Designing a minibinder against the cell division protein ZapA

The target was ZapA, a cell division protein, here from Clostridia. In bacteria, ZapA associates with FtsZ, the protein that forms the ring at the division site. The chain studied may be a single domain of the full protein, and the binder was a minibinder of 83 residues. Residues are numbered sequentially along each chain.

Target sequence: MEAFNMQKIRTTVRIAGKEYTIASYDSEEYVNRVASYVDRKMNELNLATRLPAAQLAVLTAVNATDDMMKSREEIRRLRAEIDRLRTQLETLEAEKAEA

Starting binder sequence: EEEEEEEEEEEEEALFRQLMLVFMLLAAILAEDPDSQEFFRELFELFKEVLEKFLGDDSPPSPEIKEMAEAFFEFMEEIAENS

The site on ZapA had three parts. Its centre was a helical surface of small and nonpolar residues, including A54, A57, V58, A61, V62, A64, T65, M68 and M69. To one side lay a second nonpolar patch, with I15 and I22 from strands and Y30, V31, V34, Y37 and V38 from a helix. Beyond the centre the helix became strongly charged, presenting R72, R76, R79 and R86, with the acidic D83 among them.

The starting binder met this surface with two helices. Its first helix placed L15, L19, F23, L26 and L30 along the target's central helical surface, while V22, L25 and I29 reached the second patch. Near the start of that helix, E4, E8 and E12 formed salt bridges with target arginines. The second helix added F39, L46, V50 and F54. All the structures and all the gains, losses and ties described below were computed, not measured.

The first variant carried E1F, a replacement in the loop at the very start of the binder. It was computed to be level with the current lead, which was still the starting design. E1 had only grazed the target's R86, and F1 did no more. An aromatic ring probably brought little because it found no substantial surface to cover. The lead was unchanged.

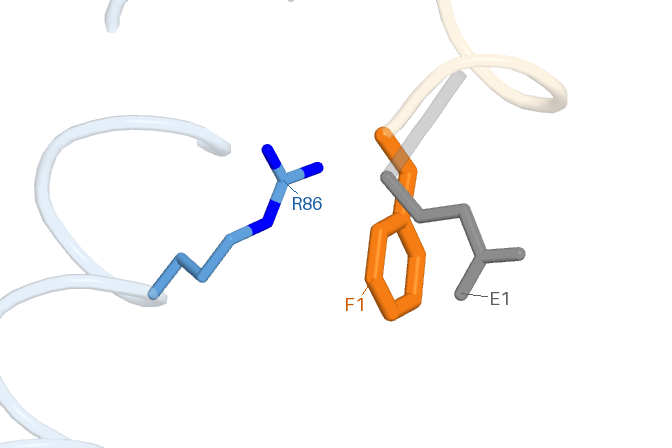
Close-up of E1F near the target's R86, with the old side chain in gray, the new one in orange and the target in blue. The close-ups each come from a single predicted structure, whose polar contacts are dashed; the text goes by what most predictions agree on, which may be fewer bonds.

The F39Y variant altered the second helix, where the binder lay over the target's A54, Q55 and V58. It performed on a par with the lead in silico. Y39 kept all three of F39's contacts and added a hydrogen bond to Q55. The ring was preserved, and the extra polar contact apparently made no detectable difference. F39 stayed.

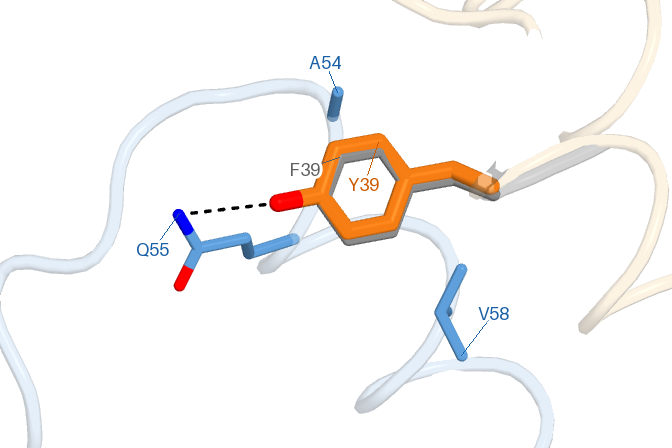
Close-up of F39Y, drawn with the target's A54, Q55 and V58.

The E8A variant shortened an acidic side chain on the first helix, facing the target's arginines. The prediction did not separate it from the lead. E8 had formed a salt bridge with R79. A8 kept some contact with that residue but had no charge to pair with it. Elsewhere, the binder's D58 gained a salt bridge with R76, which may have offset part of the loss. E8 was retained.

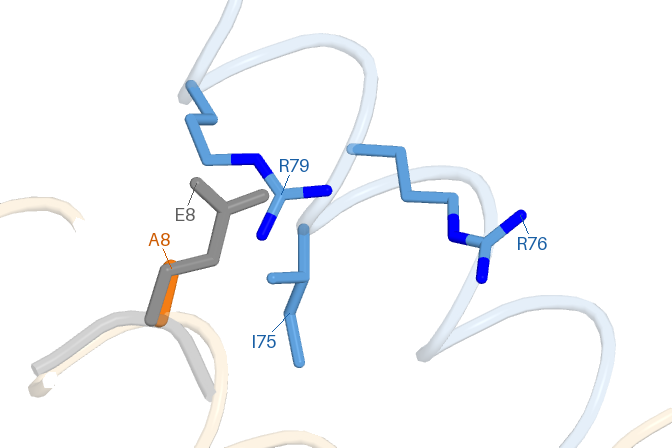
Close-up of E8A, drawn with the target's I75, R76 and R79.

In the F54L variant, a leucine took the place of an aromatic residue towards the end of the second helix. The modelled interface neither improved nor deteriorated. F54 had covered the target's M68 and R72, whereas L54 only brushed R72, and the neighbouring K53 lost its backbone hydrogen bond to R72. The contacts thinned without a predicted penalty, and they do not explain why. F54 remained in the lead.

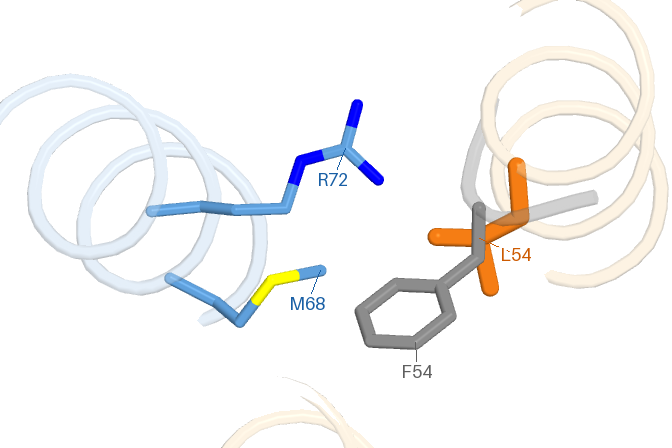
Close-up of F54L, drawn with the target's M68 and R72.

The L46Y variant enlarged a side chain at the middle of the second helix. It came out about equal to the lead. L46 had rested against the target's A61 and V62. Y46 kept V62 and reached T65, but gave up A61, and the binder's E42 lost its contact with V58. The larger ring seems to have exchanged contacts rather than added to them. L46 was kept.

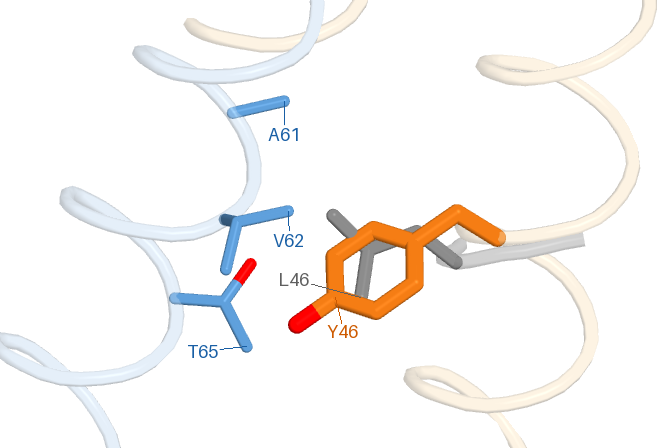
Close-up of L46Y, drawn with the target's A61, V62 and T65.

The A14N variant put a polar side chain on the first helix, at the edge of the interface. It was predicted to do as well as the lead, no better and no worse. Both A14 and N14 made only marginal contact with the target's Y30. With so little of the target nearby, a change in polarity probably had little to act on. A14 stayed in place.

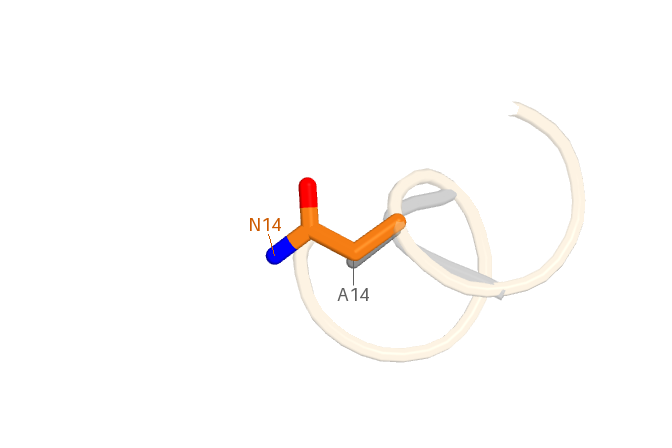
Close-up of A14N, where no target residue is close enough to be drawn.

The K53E variant reversed a charge on the second helix, close to the target's M69 and R72. Again the prediction showed no real difference. E53 kept the contact with M69 and the hydrogen bond to R72, which came from the binder's backbone and so did not depend on the side chain. Over on the first helix, E8 lost its contact and salt bridge with R79. An acidic residue might be expected to suit an arginine-rich area, but no new salt bridge appeared. K53 was retained.

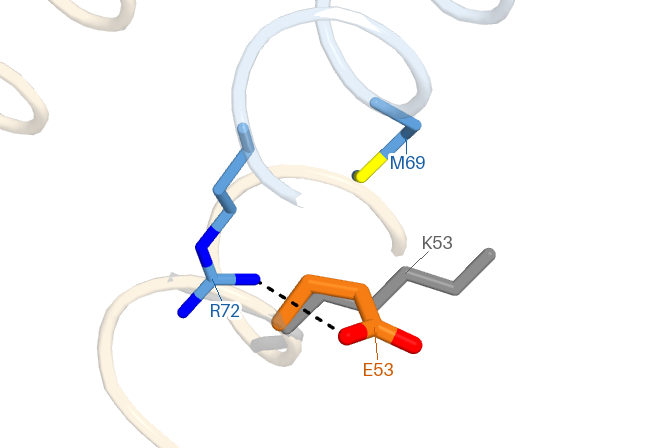
Close-up of K53E, drawn with the target's M69 and R72.

The E12Q variant removed a negative charge from the first helix while nearly preserving the side chain's size. It tied with the lead in silico. E12 had packed against the target's R72 and formed salt bridges with R76 and R79. Q12 kept the packing and made a hydrogen bond to R72, but lost both salt bridges, and E8 lost its own with R79. A polar contact had perhaps compensated for the missing charge pairs. The lead still carried E12.

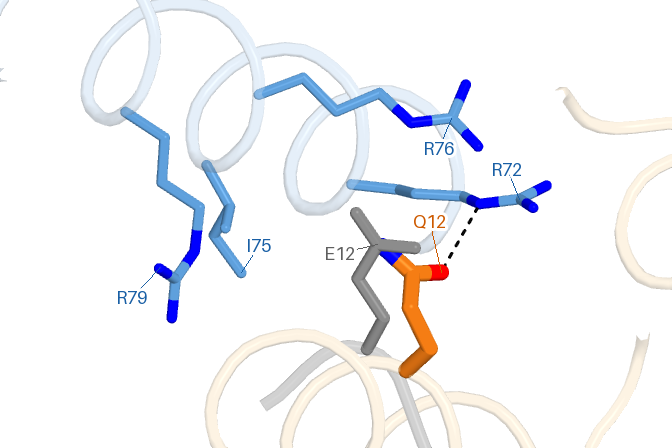
Close-up of E12Q in the starting design, drawn with the target's R72, I75, R76 and R79.

The D33I variant changed the loop that follows the first helix, beside the target's A53 and A54. It outperformed the lead in silico and became the new one. D33 had only skimmed A54, while I33 packed against both alanines. The likely reason is that a nonpolar side chain suits this small, nonpolar surface better than a charged one. The improvement came even though E8 lost its salt bridge with R79. I33 was carried forward.

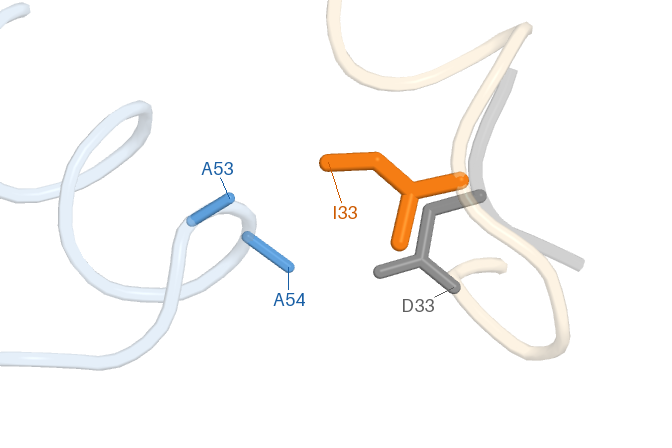
Close-up of D33I, drawn with the target's A53 and A54.

The K53R variant, built on the lead with I33, exchanged one basic residue for another. The two were rated about the same. In this lead, K53 touched the target's M69 but had no hydrogen bond to R72. R53 kept the M69 contact, and its backbone formed that bond. The positive charge was unchanged, and the added backbone contact had no visible effect on the prediction. K53 stayed.

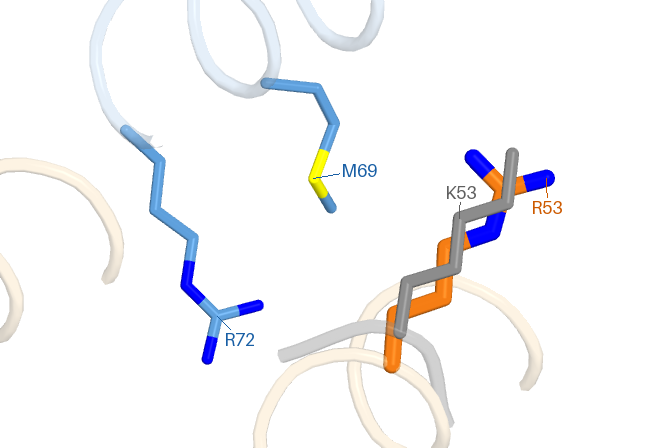
Close-up of K53R, drawn with the target's M69 and R72.

The E8I variant returned to the arginine-facing part of the first helix with a branched, nonpolar side chain. Its predicted standing matched the lead's. By now E8 made only slight contact with the target's R76 and R79, and I8 packed more fully against R79. Isoleucine can lie against the carbon portion of an arginine but cannot pair with its charge, which may be why the closer contact brought no advantage. E8 was kept.

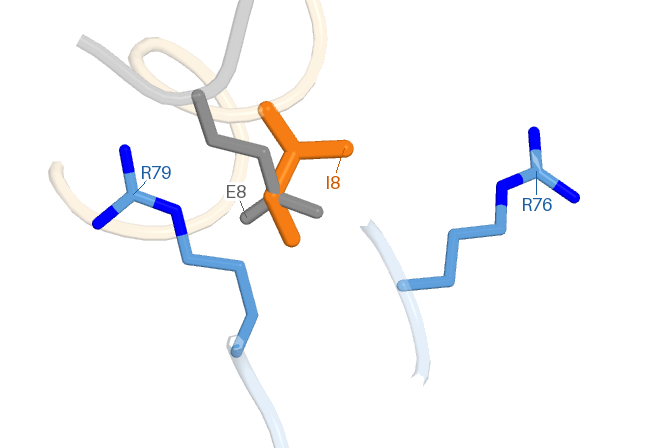
Close-up of E8I, drawn with the target's R76 and R79.

The E8V variant tested a smaller branched side chain at the same position. It too was indistinguishable from the lead. V8 packed against R79, much as I8 had. Alanine, isoleucine and valine had now all given level predictions here, so neither the charge nor the size of residue 8 appeared decisive. E8 remained.

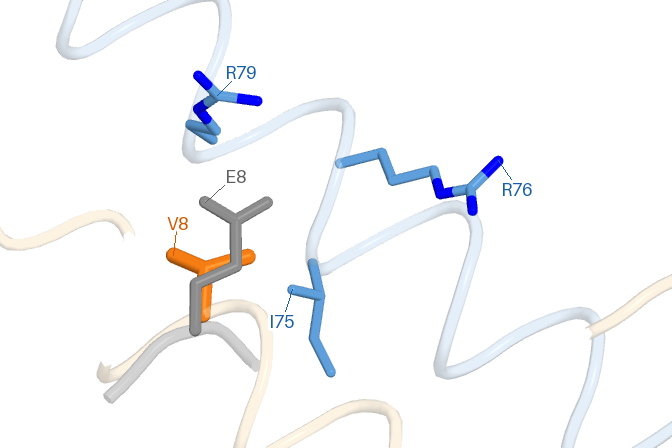
Close-up of E8V, drawn with the target's I75, R76 and R79.

The L26Y variant placed an aromatic residue in the middle of the first helix, against the target's A57, T60 and A61. It underperformed the lead in silico. Y26 held those three contacts and added V38 and M42, and E8 regained its salt bridge with R79. But F23 lost its contact with A61, L19 lost A64, and L15 lost S71. The bulkier ring probably disturbed its neighbours' fit, costing more than its own extra contacts returned. L26 stayed.

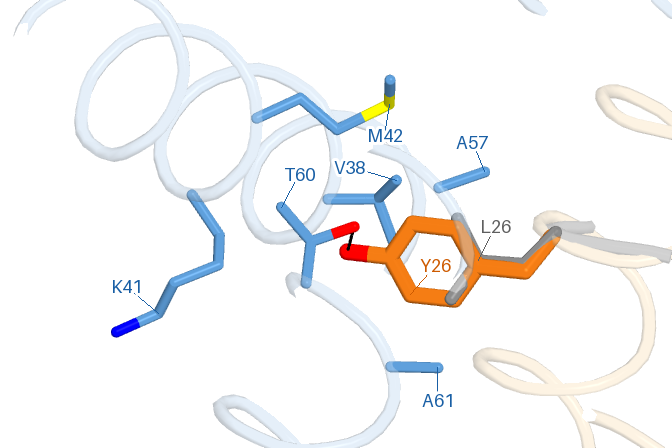
Close-up of L26Y, drawn with the target's V38, K41, M42, A57, T60 and A61.

The E12Q variant appeared a second time, now on the lead that carried I33. Here the modelled interface improved, and this variant became the current lead. E12 had packed on R72 and paired with R76. Q12 gave up that salt bridge but kept the packing and formed a hydrogen bond to R72. The same replacement had only tied in the starting design, with a similar exchange of contacts, so the contacts do not explain the different result. Q12 joined I33 in the lead.

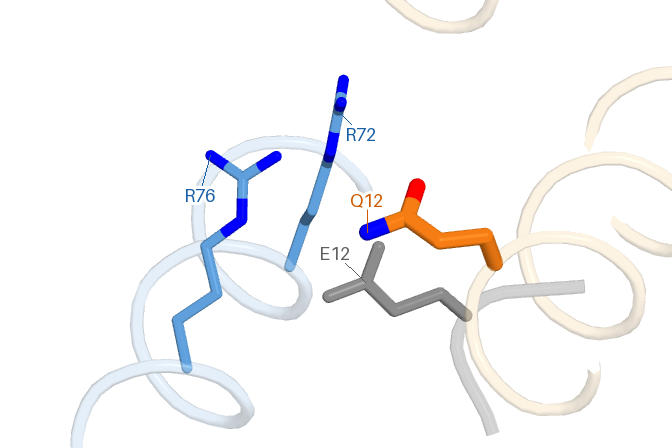
Close-up of E12Q in the design carrying I33, drawn with the target's R72 and R76.

The E4S variant shortened an acidic residue near the beginning of the first helix. The prediction put it level with the lead. E4 had formed a salt bridge with the target's R86 while sitting near D83, which carries the same negative charge. S4 lost the salt bridge and the unfavourable pairing together, leaving slight contact with R79 and D83. Those two changes may have roughly cancelled. E4 was retained.

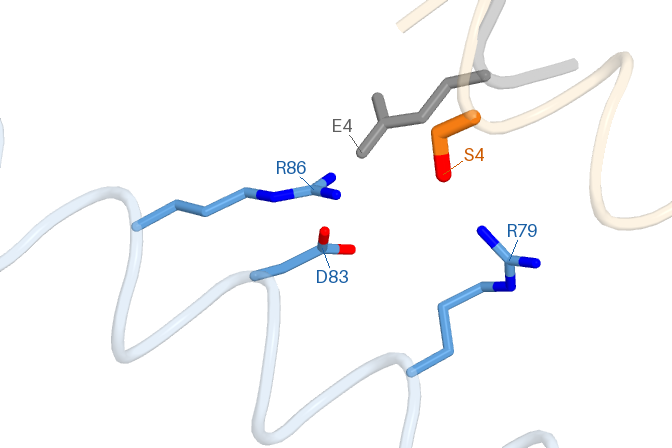
Close-up of E4S, drawn with the target's R79, D83 and R86.

The L43Q variant introduced a polar side chain into the second helix. It fell far below the lead in silico. L43 had hardly met the target, making slight contact with A61, whereas Q43 packed on V58. Around it, L19 lost A64, I29 lost M42 and E42 lost V58, though F47 gained A61. Since L43 contributed so little directly, its nonpolar side chain may have mattered mainly for packing within the binder, but the target contacts cannot confirm this. L43 stayed.

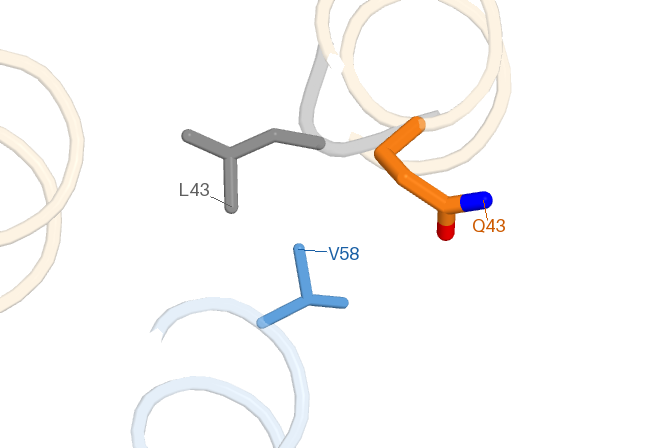
Close-up of L43Q, with the old binder laid onto the new pose and the target's V58 drawn.

The L21M variant swapped one nonpolar side chain for a more flexible one on the first helix, facing the target's second patch. It ranked alongside the lead. L21 had packed on Y30, V31 and V34. M21 kept the two valines, lost Y30 and picked up I22 and D26, while the backbone of Q18 formed a hydrogen bond to Y30. Both side chains are nonpolar and similar in size, which fits the level result. L21 was kept.

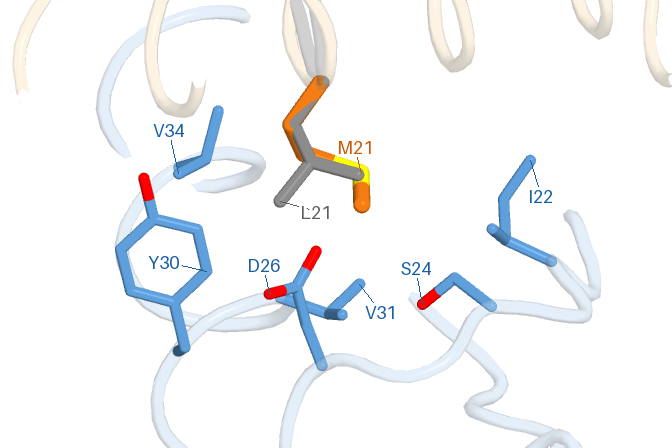
Close-up of L21M, drawn with the target's I22, S24, D26, Y30, V31 and V34.

The Q18R variant added a positive charge on the first helix, beside the target's M68. The computed result was essentially even. Both Q18 and R18 packed on M68, and the arginine gained no salt bridge. Its charge evidently found no partner on the target, so there was little reason to expect a benefit. Q18 stayed in the lead.

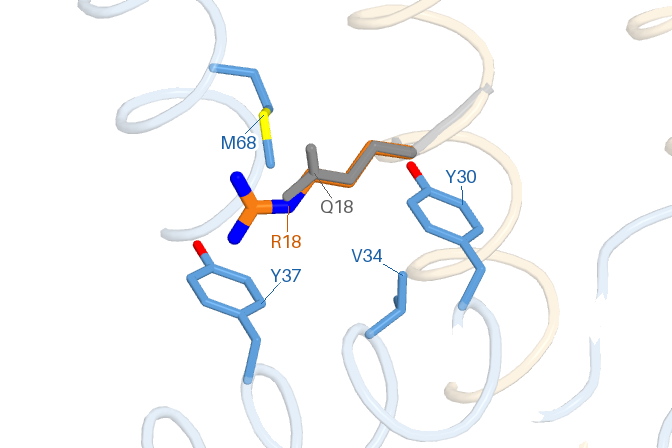
Close-up of Q18R, drawn with the target's Y30, V34, Y37 and M68.

The F23V variant cut back a large aromatic side chain in the middle of the first helix. The modelled interface deteriorated severely. F23 had packed on the target's A61, but V23 kept no lasting contact with the target, and L19 lost A64. New contacts by E4, L26 and L46 did not make up for this. Valine was probably too small to fill the space that phenylalanine had occupied. F23 was retained.

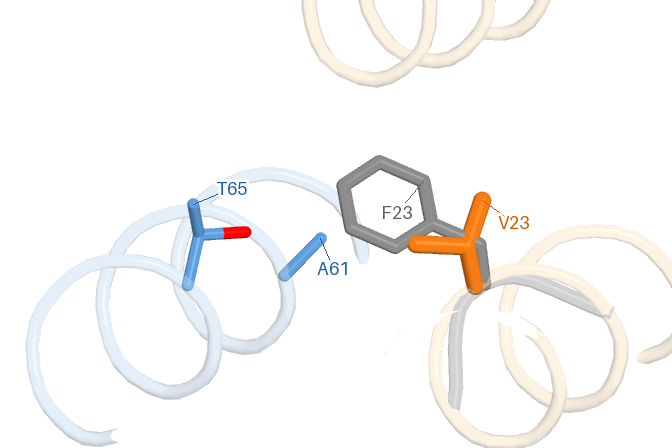
Close-up of F23V, drawn with the target's A61 and T65.

The best design overall was therefore the starting binder with D33I/E12Q, which was predicted to outperform the original. In its model, I33 covered A53 and A54, and Q12 both packed on R72 and hydrogen-bonded to it. E7 and E11 formed salt bridges with R79, and E4 formed one with R86.

Final binder sequence: EEEEEEEEEEEQEALFRQLMLVFMLLAAILAEIPDSQEFFRELFELFKEVLEKFLGDDSPPSPEIKEMAEAFFEFMEEIAENS

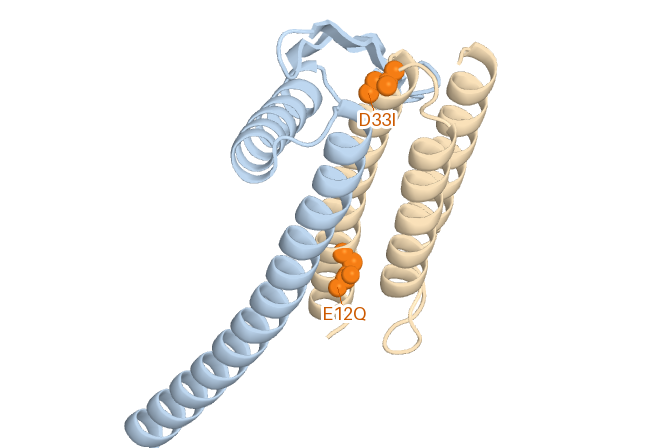
The whole final complex, with the target in pale blue, the binder in pale orange and the side chains that differ from the start, I33 and Q12, as orange spheres.

Taken together, the predictions favor a binder that covers ZapA's central helical surface with well-fitted nonpolar side chains. Position 23 calls for a large one: phenylalanine met A61, and valine was far worse. Position 26 favors leucine over tyrosine, whose added contacts came with losses nearby. Position 43 needs to stay nonpolar, at least in preference to glutamine, even though it scarcely touches the target. In the loop, position 33 favors isoleucine over aspartate beside A53 and A54.

At the arginine-rich end, more charge was not clearly better. Glutamine at position 12 was favored once I33 was present, but only matched glutamate without it, so its value may depend on context. Position 8 accepted glutamate, alanine, valine or isoleucine, and position 4 accepted serine in place of glutamate. No single salt bridge tested at these positions proved essential in the predictions.

Several other positions tolerated the changes tried: phenylalanine or tyrosine at 39, leucine or tyrosine at 46, leucine or methionine at 21, phenylalanine or leucine at 54, and lysine, arginine or glutamate at 53. Positions 1, 14 and 18 were similarly indifferent to their single replacements. What the predictions advise against is shrinking the aromatic residue at 23, placing a polar side chain at 43, or forcing a bulky ring into 26. They also caution against counting contacts alone, since several variants gained contacts without any predicted benefit.